Side-chain swaps in an antibody Fv against a Nonomuraea cupin

The binder covers a surface made almost entirely of loops on a cupin domain-containing protein from Nonomuraea. One long loop, rich in proline, alanine and glycine, supplies most of it. Every structure here is computed, and every effect on binding is a model's assessment of the interface, with nothing measured.

Target: MPIVLSPEDVVSHDTDARRIWRLLTPETCGANLGAVAGLVAYKYRSPADEPPAGQLGEGHARAEFYYVTQGAGVVRTPAERLEIAAGQAFVIEAGIPHTIWSDQPDQPVLTFYVSLK

Starting Fv: VH: DVQLQESGPSLVKPSQTLSLTCSVTGDSITSNYWSWIRKFPGNRLEYMGYVSDSGSTYYNPSLKSRISITRDTSKNQYYLDLNSVTTEDTATYYCANGSFAYWGQGTLVTVSA VL: DIVLTQSPATLSVTPGNSVSLSCRASQSIYKELHWYQQKSHESPRLLIKAASTRESGIPSRFSGSGSGTDFTLSINSVETEDFGMYFCQQAYTQLATFGGGTKLEIK

In silico complex, binder last:
């Protein structure tokens, strides 16, 4: 029988930049899940505050898969700045630094992500 | 508007630790990257490193054994510690935000016996 | 490290004339090049970000161009308040690097 979870079933991790709900984890769904999945709400960033390519953090060890569930925003990698919106999906390949933010004041961009183990 | 202000000692003895504070108003230090930059006599600028919105750090490889950048989110401040200083570390030290749009006024730190 | 070479080291100009400052990168940095002005006893002032985007509040006589390795800051009709040092900075890598500067001085 599948386990059904919503954001209120987990403790979120909140920063000024984003809020993360880790919904599908070994702890919530069983030790052999093989991936982690959840939701991230990315907060607004004005054009004046966009980070330069050198301030996108480290890339992840494995690729991450995203589906935009709500809102609109930007995904930035060292080489690209791409607009994203609800209904779109994208992949950030392993090792690629990136940052995501909302381009709409007072409205986050919300994504469902999958990170393989 | 975002404002940054450096504070700390203007004189440090060789082999000691240089410690500076950047006080930030008008923005939260957990919503951006925050940098330290220094300017040597002779107008050479050197990027020292940052602390990110998540609290992770990056350090200039030439300084990585001596540098620490930390933050205190409750005070909305971030800090520079540079260990084992020599006279070559005499410079004006600046803090700046991630977009480099806002810089502190700079503080001259002299390293001498 | 990405080396930025600024030229000329010094520019002498009569107010009202136009000038161009050069910055060359040792490898492609796409458009991740910033230009700063620094007057005596002041902190650096961001003029141009991402090669060509003028920062808010910067007079329109300042403009930037270029991509890849060759970048130019243009000052159309220099005013007396424009004299000082000008630096380029690449923000493409985590280790930002700066050019050696161009001093703009009155002729």
């Amino acid at each position: 029988m599948p386990i059904v979870l919503s954001p209120e079933d987990v403790v979120s991790h909140d920063t000024d930049a984003r809020r993360i709900w880790r919904l599908l984890t070994p702890e919530t769904c069983g030790a052999n899940l093989g991936a982690v999945a959840g939701l991230v709400a990315y907060k607004y960033r004005s054009p004046a505050d966009e980070p330069p390519a050198g301030q996108l953090g480290e890339g992840h060890a494995r690729a991450e898969f995203y589906y935009v569930t709500q809102g609109a925003g930007v995904v930035r990698t060292p080489a690209e700045r791409l607009e994203i919106a609800a209904g779109q999906a994208f992949v950030i390949e392993a090792g690629i630094p990136h940052t995501i933010w909302s381009d709409q004041p007072d409205q986050p961009v919300l994504t469902f992500y999958v990170s393989l183990k | 508007d975002v404002q940054l202000q450096e504070s700390g000692p203007s004189l440090v003895k060789p082999s000691q630790t240089l410690s500076l504070t950047c006080s930030v108003t008008g923005d939260s230090i957990t919503s951006n990257y925050w940098s330290w930059i220094r300017k040597f006599p002779g107008n050479r600028l050197e990027y020292m490193g940052y602390v990110s919105d998540s609290g992770s750090t990056y350090y200039n490889p030439s300084l990585k054994s001596r540098i620490s950048i930390t933050r205190d989110t409750s005070k909305n401040q971030y800090y520079l510690d540079l260990n084992s200083v020599t006279t070559e570390d005499t410079a004006t030290y600046y803090c700046a935000n991630g977009s480099f749009a806002y810089w502190g006024q700079g503080t001259l730190v002299t390293v001498s016996a | 490290d990405i080396v930025l070479t600024q030229s000329p080291a010094t520019l002498s100009v009569t107010p009202g004339n136009s000038v161009s400052l050069s910055c060359r990168a040792s490898q492609s940095i796409y458009k991740e090049l910033h230009w700063y002005q620094q007057k005596s006893h002041e902190s650096p002032r961001l003029l141009i970000k991402a090669a060509s985007t003028r920062e808010s509040g910067i007079p329109s006589r300042f403009s930037g161009s270029g991509s890849g390795t060759d970048f130019t800051l243009s000052i159309n009709s220099v005013e007396t308040e424009d004299f000082g040092m000008y630096f380029c900075q690449q923000a493409y890598t985590q280790l930002a690097t700066f050019g050696g500067g161009t001093k703009l001085e009155i002729k």

H: and L: mark the binder's heavy and light chains, and unprefixed residues belong to the target. Numbering is sequential along each chain. At the start, CDR-H1 meets D16, Q55 and G57, CDR-H3 reaches A48, and CDR-L3 lies along P52, A53 and G54, while L:E32 forms a salt bridge with R76.

1. L:A91S ranks lower than the start. The CDR-L3 alanine rests against P52 and shares backbone hydrogen bonds with A53 and G54, whereas the serine mutant cannot be placed reliably. A hydroxyl probably suits the nonpolar proline ring poorly, and alanine stays.

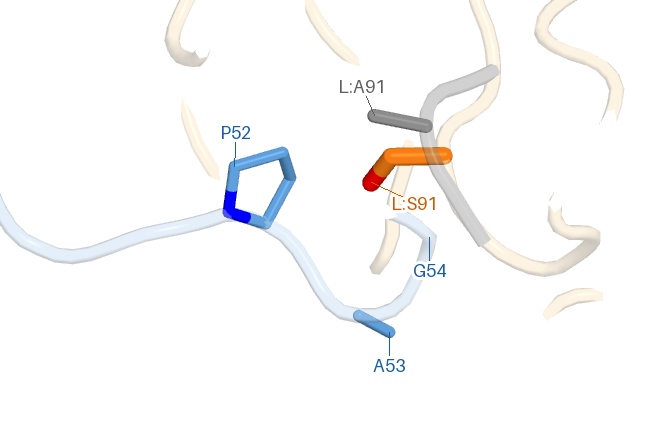
L:A91S overlaid on the earlier pose, with the old side chain gray, the new one orange, and target P52, A53 and G54 blue. The close-ups each come from a single predicted structure, whose polar contacts are dashed; the text goes by what most predictions agree on, which may be fewer bonds.

2. With L:E55M, the modelled interface improves. The CDR-L2 glutamate has no lasting target contact, but methionine settles against A48, whose methyl group plausibly prefers a nonpolar neighbour. H:S28 also gains packing against D16. The swap is carried forward.

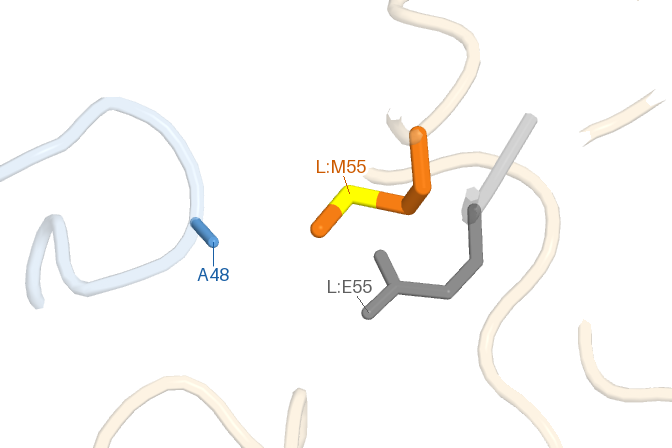
L:E55M beside target A48.

3. L:Q94V is a poorer predicted binder than the best design so far and is dropped. Glutamine and valine both merely graze G54 from CDR-L3, so the contacts do not explain the loss.

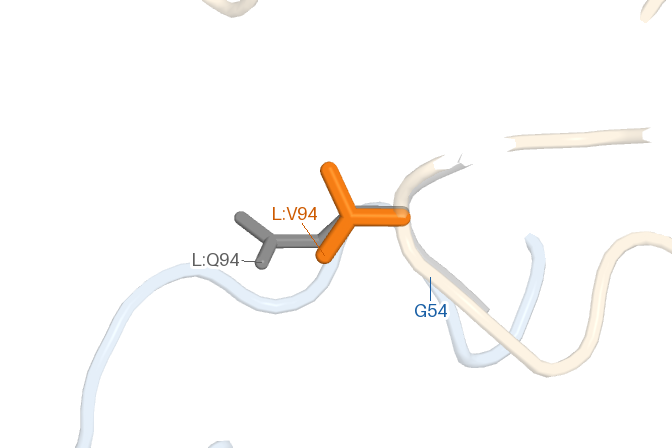
L:Q94V beside target G54.

4. With H:T30Y/H:Y102R/L:Y92S, the modelled interface deteriorates sharply. Beforehand, H:T30 hydrogen-bonds to D16, L:Y92 bonds backbone to backbone with G54, and H:Y102 in CDR-H3 has no consistent partner. The mutant has no dependable binding pose. Tyrosine may be too long to replace threonine beside D16, but no single swap can be blamed, and all are discarded.

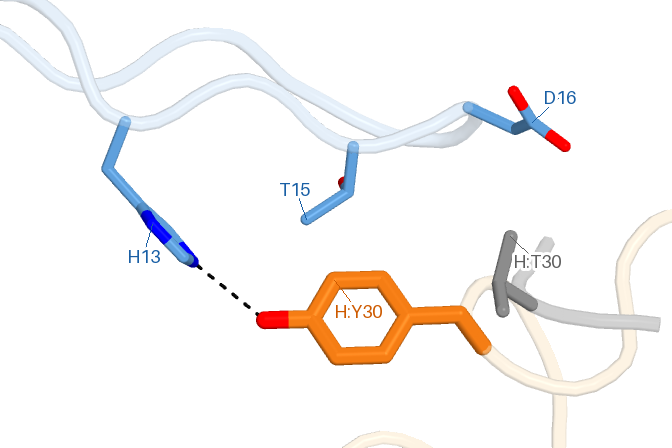
H:T30Y with target residues H13, T15 and D16.

5. H:Y33F makes the modelled interaction stronger and is kept. The CDR-H1 tyrosine leans on Q55 and hydrogen-bonds to the G57 backbone; phenylalanine lies across Q55, L56 and G57. Removing the hydroxyl seems to let the ring fit the loop more closely. Q55 exchanges its contacts with H:Y50 and H:G98 for a hydrogen bond to H:Y47 and packing against H:F100, while H:S99 shifts its hydrogen bond from A48 to D49.

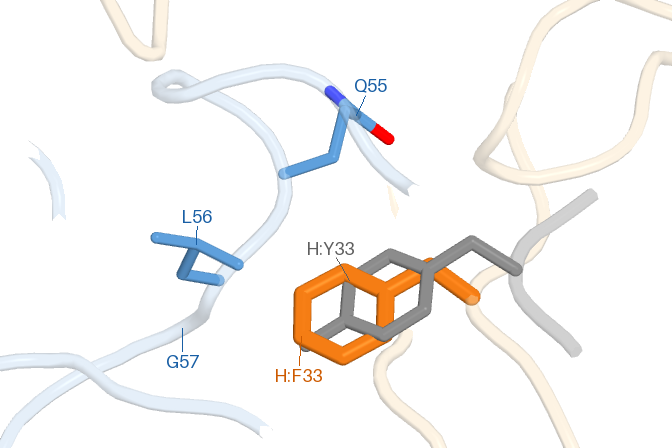
H:Y33F with target Q55, L56 and G57.

6. H:Y50F ranks about level with the best design so far, so tyrosine stays. In CDR-H2, tyrosine skims G54, Q55 and G57, while phenylalanine sits against Q55. Hydrogen bonds appear from the H:S31 backbone to R45 and from H:S99 to the A48 backbone, without net benefit. This hydroxyl looks dispensable.

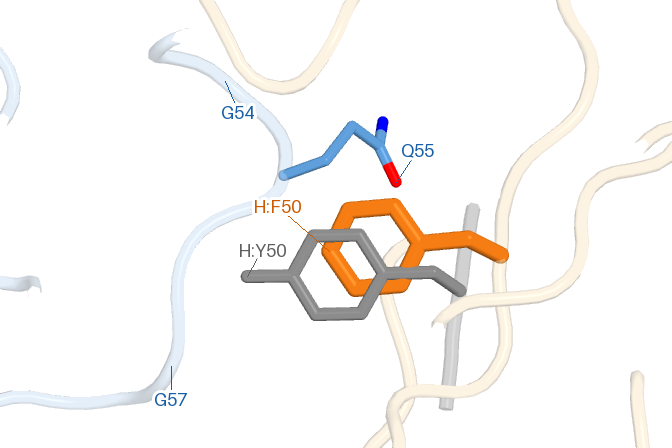
H:Y50F with target G54, Q55 and G57.

7. L:Q94P leaves the modelled interaction essentially unchanged and is not adopted. Glutamine brushes G54 and G57, proline brushes G54 and Q55, and the H:S31 backbone bonds to R45. CDR-L3 apparently tolerates a more rigid backbone here.

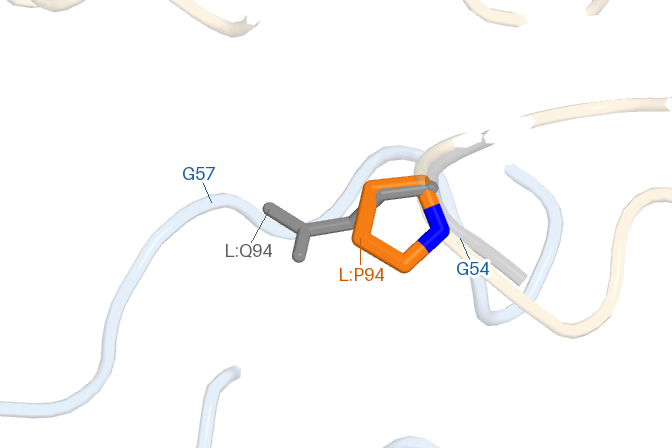
L:Q94P near target G54 and G57.

8. L:Q94W ranks far lower and is dropped. Glutamine's light contact with G54 and G57 gives way to an uncertain pose. The large indole may crowd the target loop, since a position with little contact need not have spare room.

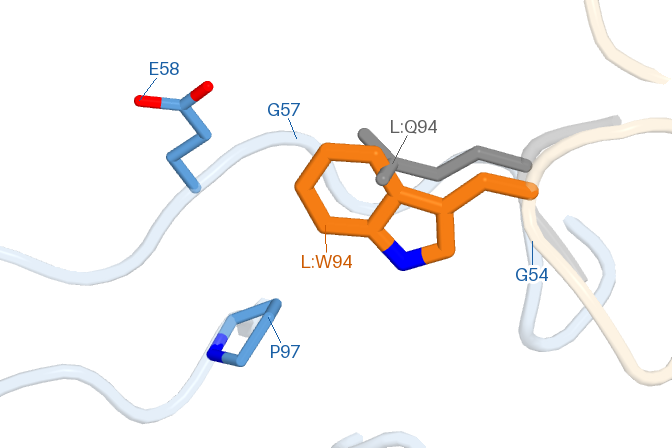
L:Q94W overlaid on the earlier pose, with target G54, G57, E58 and P97.

9. H:F33H/H:F100Y/L:M55E is a much poorer predicted binder. Histidine contacts Q55 and bonds to its backbone but gives up L56 and G57. H:Y100 keeps P52 and trades packing against Q55 for a hydrogen bond, and L:E55 loses A48. H:N97 and H:S99 also lose their bonds to D49. Undoing the helpful methionine swap probably contributes, and the new polar contacts apparently cannot compensate. None of the swaps is kept.

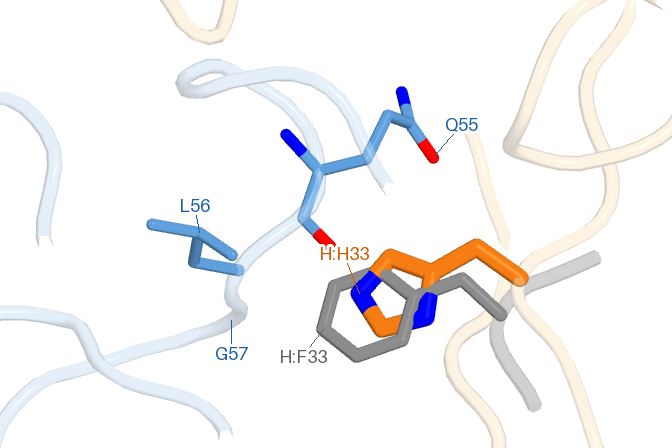
H:F33H with target Q55, L56 and G57.

10. The modelled interaction gets much weaker with H:Y50V. Tyrosine only skims G54, Q55 and G57, yet with valine the model finds no convincing arrangement. A short, beta-branched residue may fail to support neighbouring binder side chains, though the target contacts cannot establish this. Tyrosine stays.

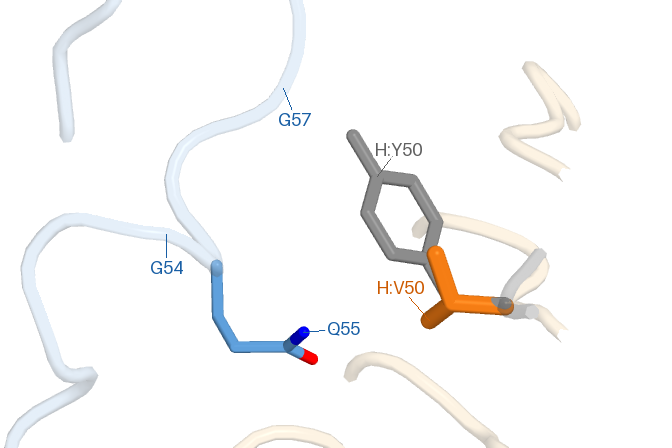
H:Y50V overlaid on the earlier pose, with target G54, Q55 and G57.

11. H:F33L/H:S35V/L:M55I ranks about the same and is set aside. Leucine retains Q55 but not L56 or G57, valine grazes Q55 as serine does, and isoleucine takes over the contact with A48. New contacts from H:Y47 and L:Q94 to Q55, and from H:Y50 to G57, may offset the missing ring, as may the separation of H:D27 from like-charged D49.

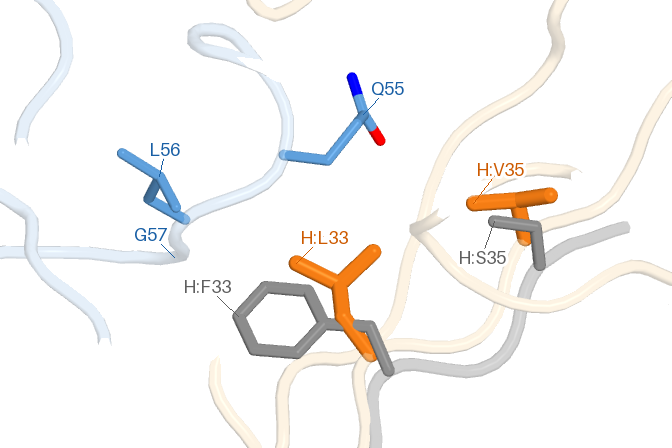
H:F33L/H:S35V with target Q55, L56 and G57.

12. With H:G98Y, the modelled interface deteriorates greatly. The CDR-H3 glycine lies just within reach of P52 and Q55, and the mutant cannot be positioned with confidence. There is probably no space for a ring, or the loop may need glycine's backbone freedom. Glycine is retained.

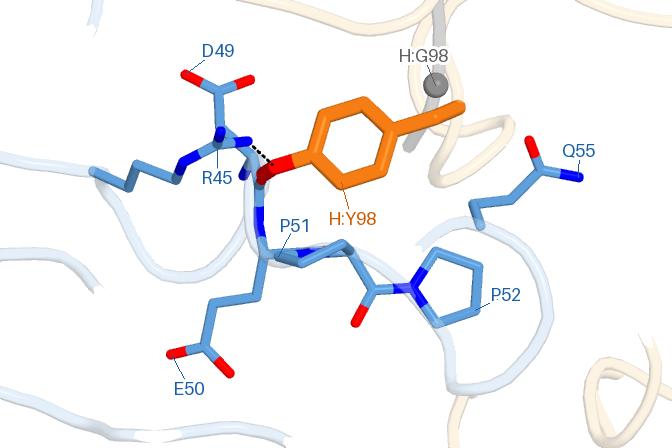
H:G98Y with target R45, D49, E50, P51, P52 and Q55.

13. H:S99G ranks lower and is dropped. Serine touches and hydrogen-bonds to D49, whereas glycine makes only glancing contacts with A48, E50, P52 and Q55. H:F33 also slips off L56 and G57, although H:S35 and H:Y50 gain contacts with Q55. The hydroxyl likely helps anchor CDR-H3 to the D49 carboxylate.

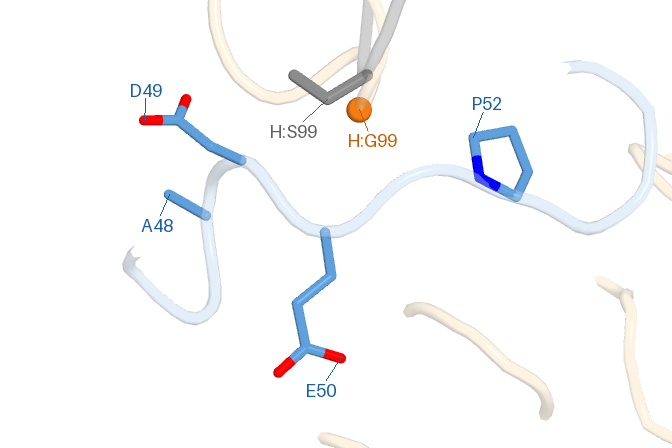
H:S99G with target A48, D49, E50 and P52.

14. L:A91V is a better predicted binder and becomes the best design so far. Valine preserves alanine's packing against P52 and its backbone bond with G54, and the H:S31 backbone gains a bond to R45. Taken with the serine mutant, this suggests that the proline favors a nonpolar partner, with room for a little more bulk than alanine.

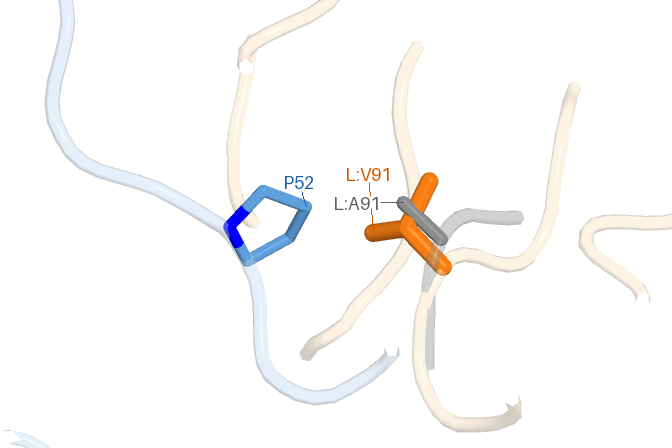
L:A91V beside target P52.

15. H:Y50R/L:Y30K/L:Y92L improves the modelled interface, and all three swaps are carried forward. Arginine stays at the margin of Q55, lysine in CDR-L1 just reaches P78 and A79 where tyrosine has no regular contact, and leucine preserves the backbone bond with G54. H:S56 gains a hydrogen bond to E58, while the H:Y47 bond to Q55 and an H:D53 salt bridge to R18 disappear. Added positive charge may suit the acidic loop, but the individual contributions are unresolved.

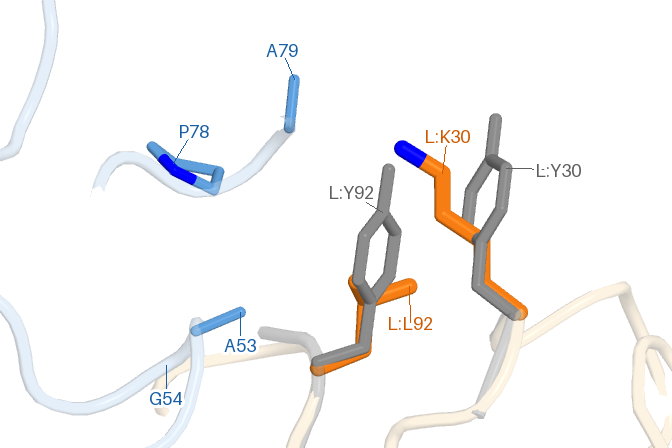
L:Y92L/L:Y30K with target A53, G54, P78 and A79.

16. H:A101I makes no appreciable difference to predicted binding, so alanine stays. In CDR-H3, isoleucine turns a faint touch on A48 into real packing, and the L:Q94 backbone bonds to Q55. However, H:S99 loses a hydrogen bond to the A48 backbone, and these changes may cancel.

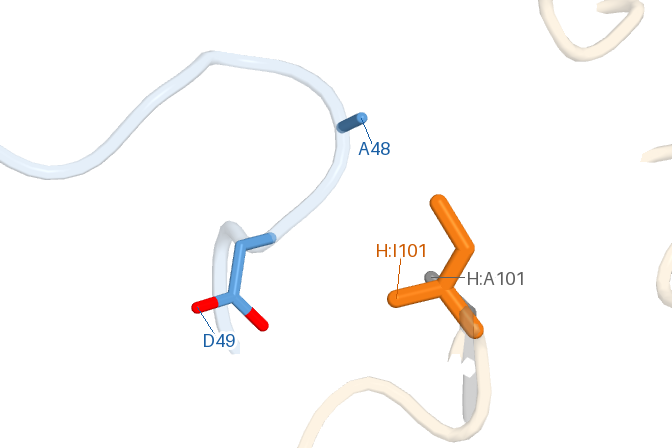
H:A101I with target A48 and D49.

17. H:F33L/H:Y102L/L:E32M makes the modelled interaction far weaker and is discarded. H:L33 holds Q55 but loses L56, and H:L102 loses tyrosine's slight contact with A48. In CDR-L1, methionine still touches A53 but lacks glutamate's bond to that backbone and its salt bridge with R76. New bonds to Q55 and a salt bridge from H:R50 to E58 do not rescue it. Because H:F33L is tolerated in mutant 11, losing the glutamate is the likeliest cause, though that swap is never tested alone.

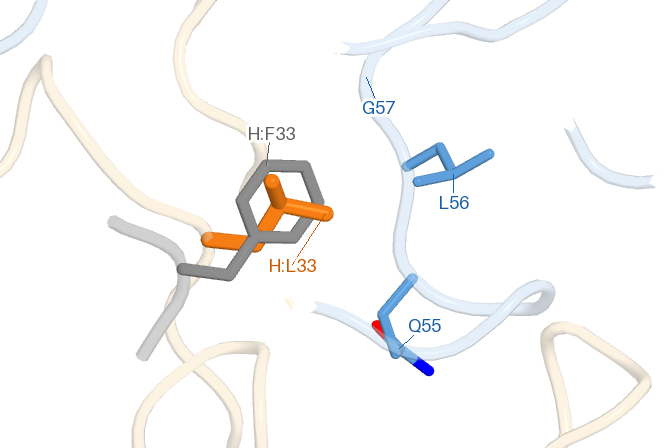
H:F33L with target Q55, L56 and G57.

The best design overall is mutant 15, which carries H:Y33F/H:Y50R/L:Y30K/L:E55M/L:A91V/L:Y92L. It ranks far higher than the start, and its interface is confidently predicted.

Final Fv: VH: DVQLQESGPSLVKPSQTLSLTCSVTGDSITSNFWSWIRKFPGNRLEYMGRVSDSGSTYYNPSLKSRISITRDTSKNQYYLDLNSVTTEDTATYYCANGSFAYWGQGTLVTVSA VL: DIVLTQSPATLSVTPGNSVSLSCRASQSIKKELHWYQQKSHESPRLLIKAASTRMSGIPSRFSGSGSGTDFTLSINSVETEDFGMYFCQQVLTQLATFGGGTKLEIK

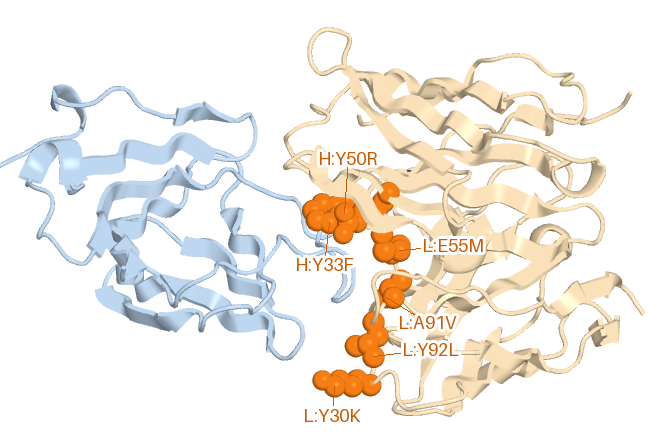
The whole final complex, with the target pale blue, the binder pale orange and side chains that differ from the start as orange spheres.

Against this target, the predictions favor nonpolar side chains fitted along the loop from A48 to G57: phenylalanine at H:33 against Q55 and L56, methionine at L:55 against A48, and valine at L:91 against P52. Each of these helps as a single swap, and H:F100 adds packing against P52 and Q55.

Around that core, they favor keeping the polar anchors: L:E32 for R76 and the A53 backbone, H:S99 with H:N32 and H:N97 for D49, and the small hydroxyl residues H:S28 and H:T30 for D16. L:92 holds G54 through its backbone with either tyrosine or leucine. H:50 accepts an aromatic ring, or arginine in the company of L:K30 and L:L92.

The predictions disfavor large rings at H:98 and L:94, valine at H:50 or L:94, serine at L:91 and glycine at H:99. Combinations that make the core more polar or remove the glutamate facing R76 also fare poorly.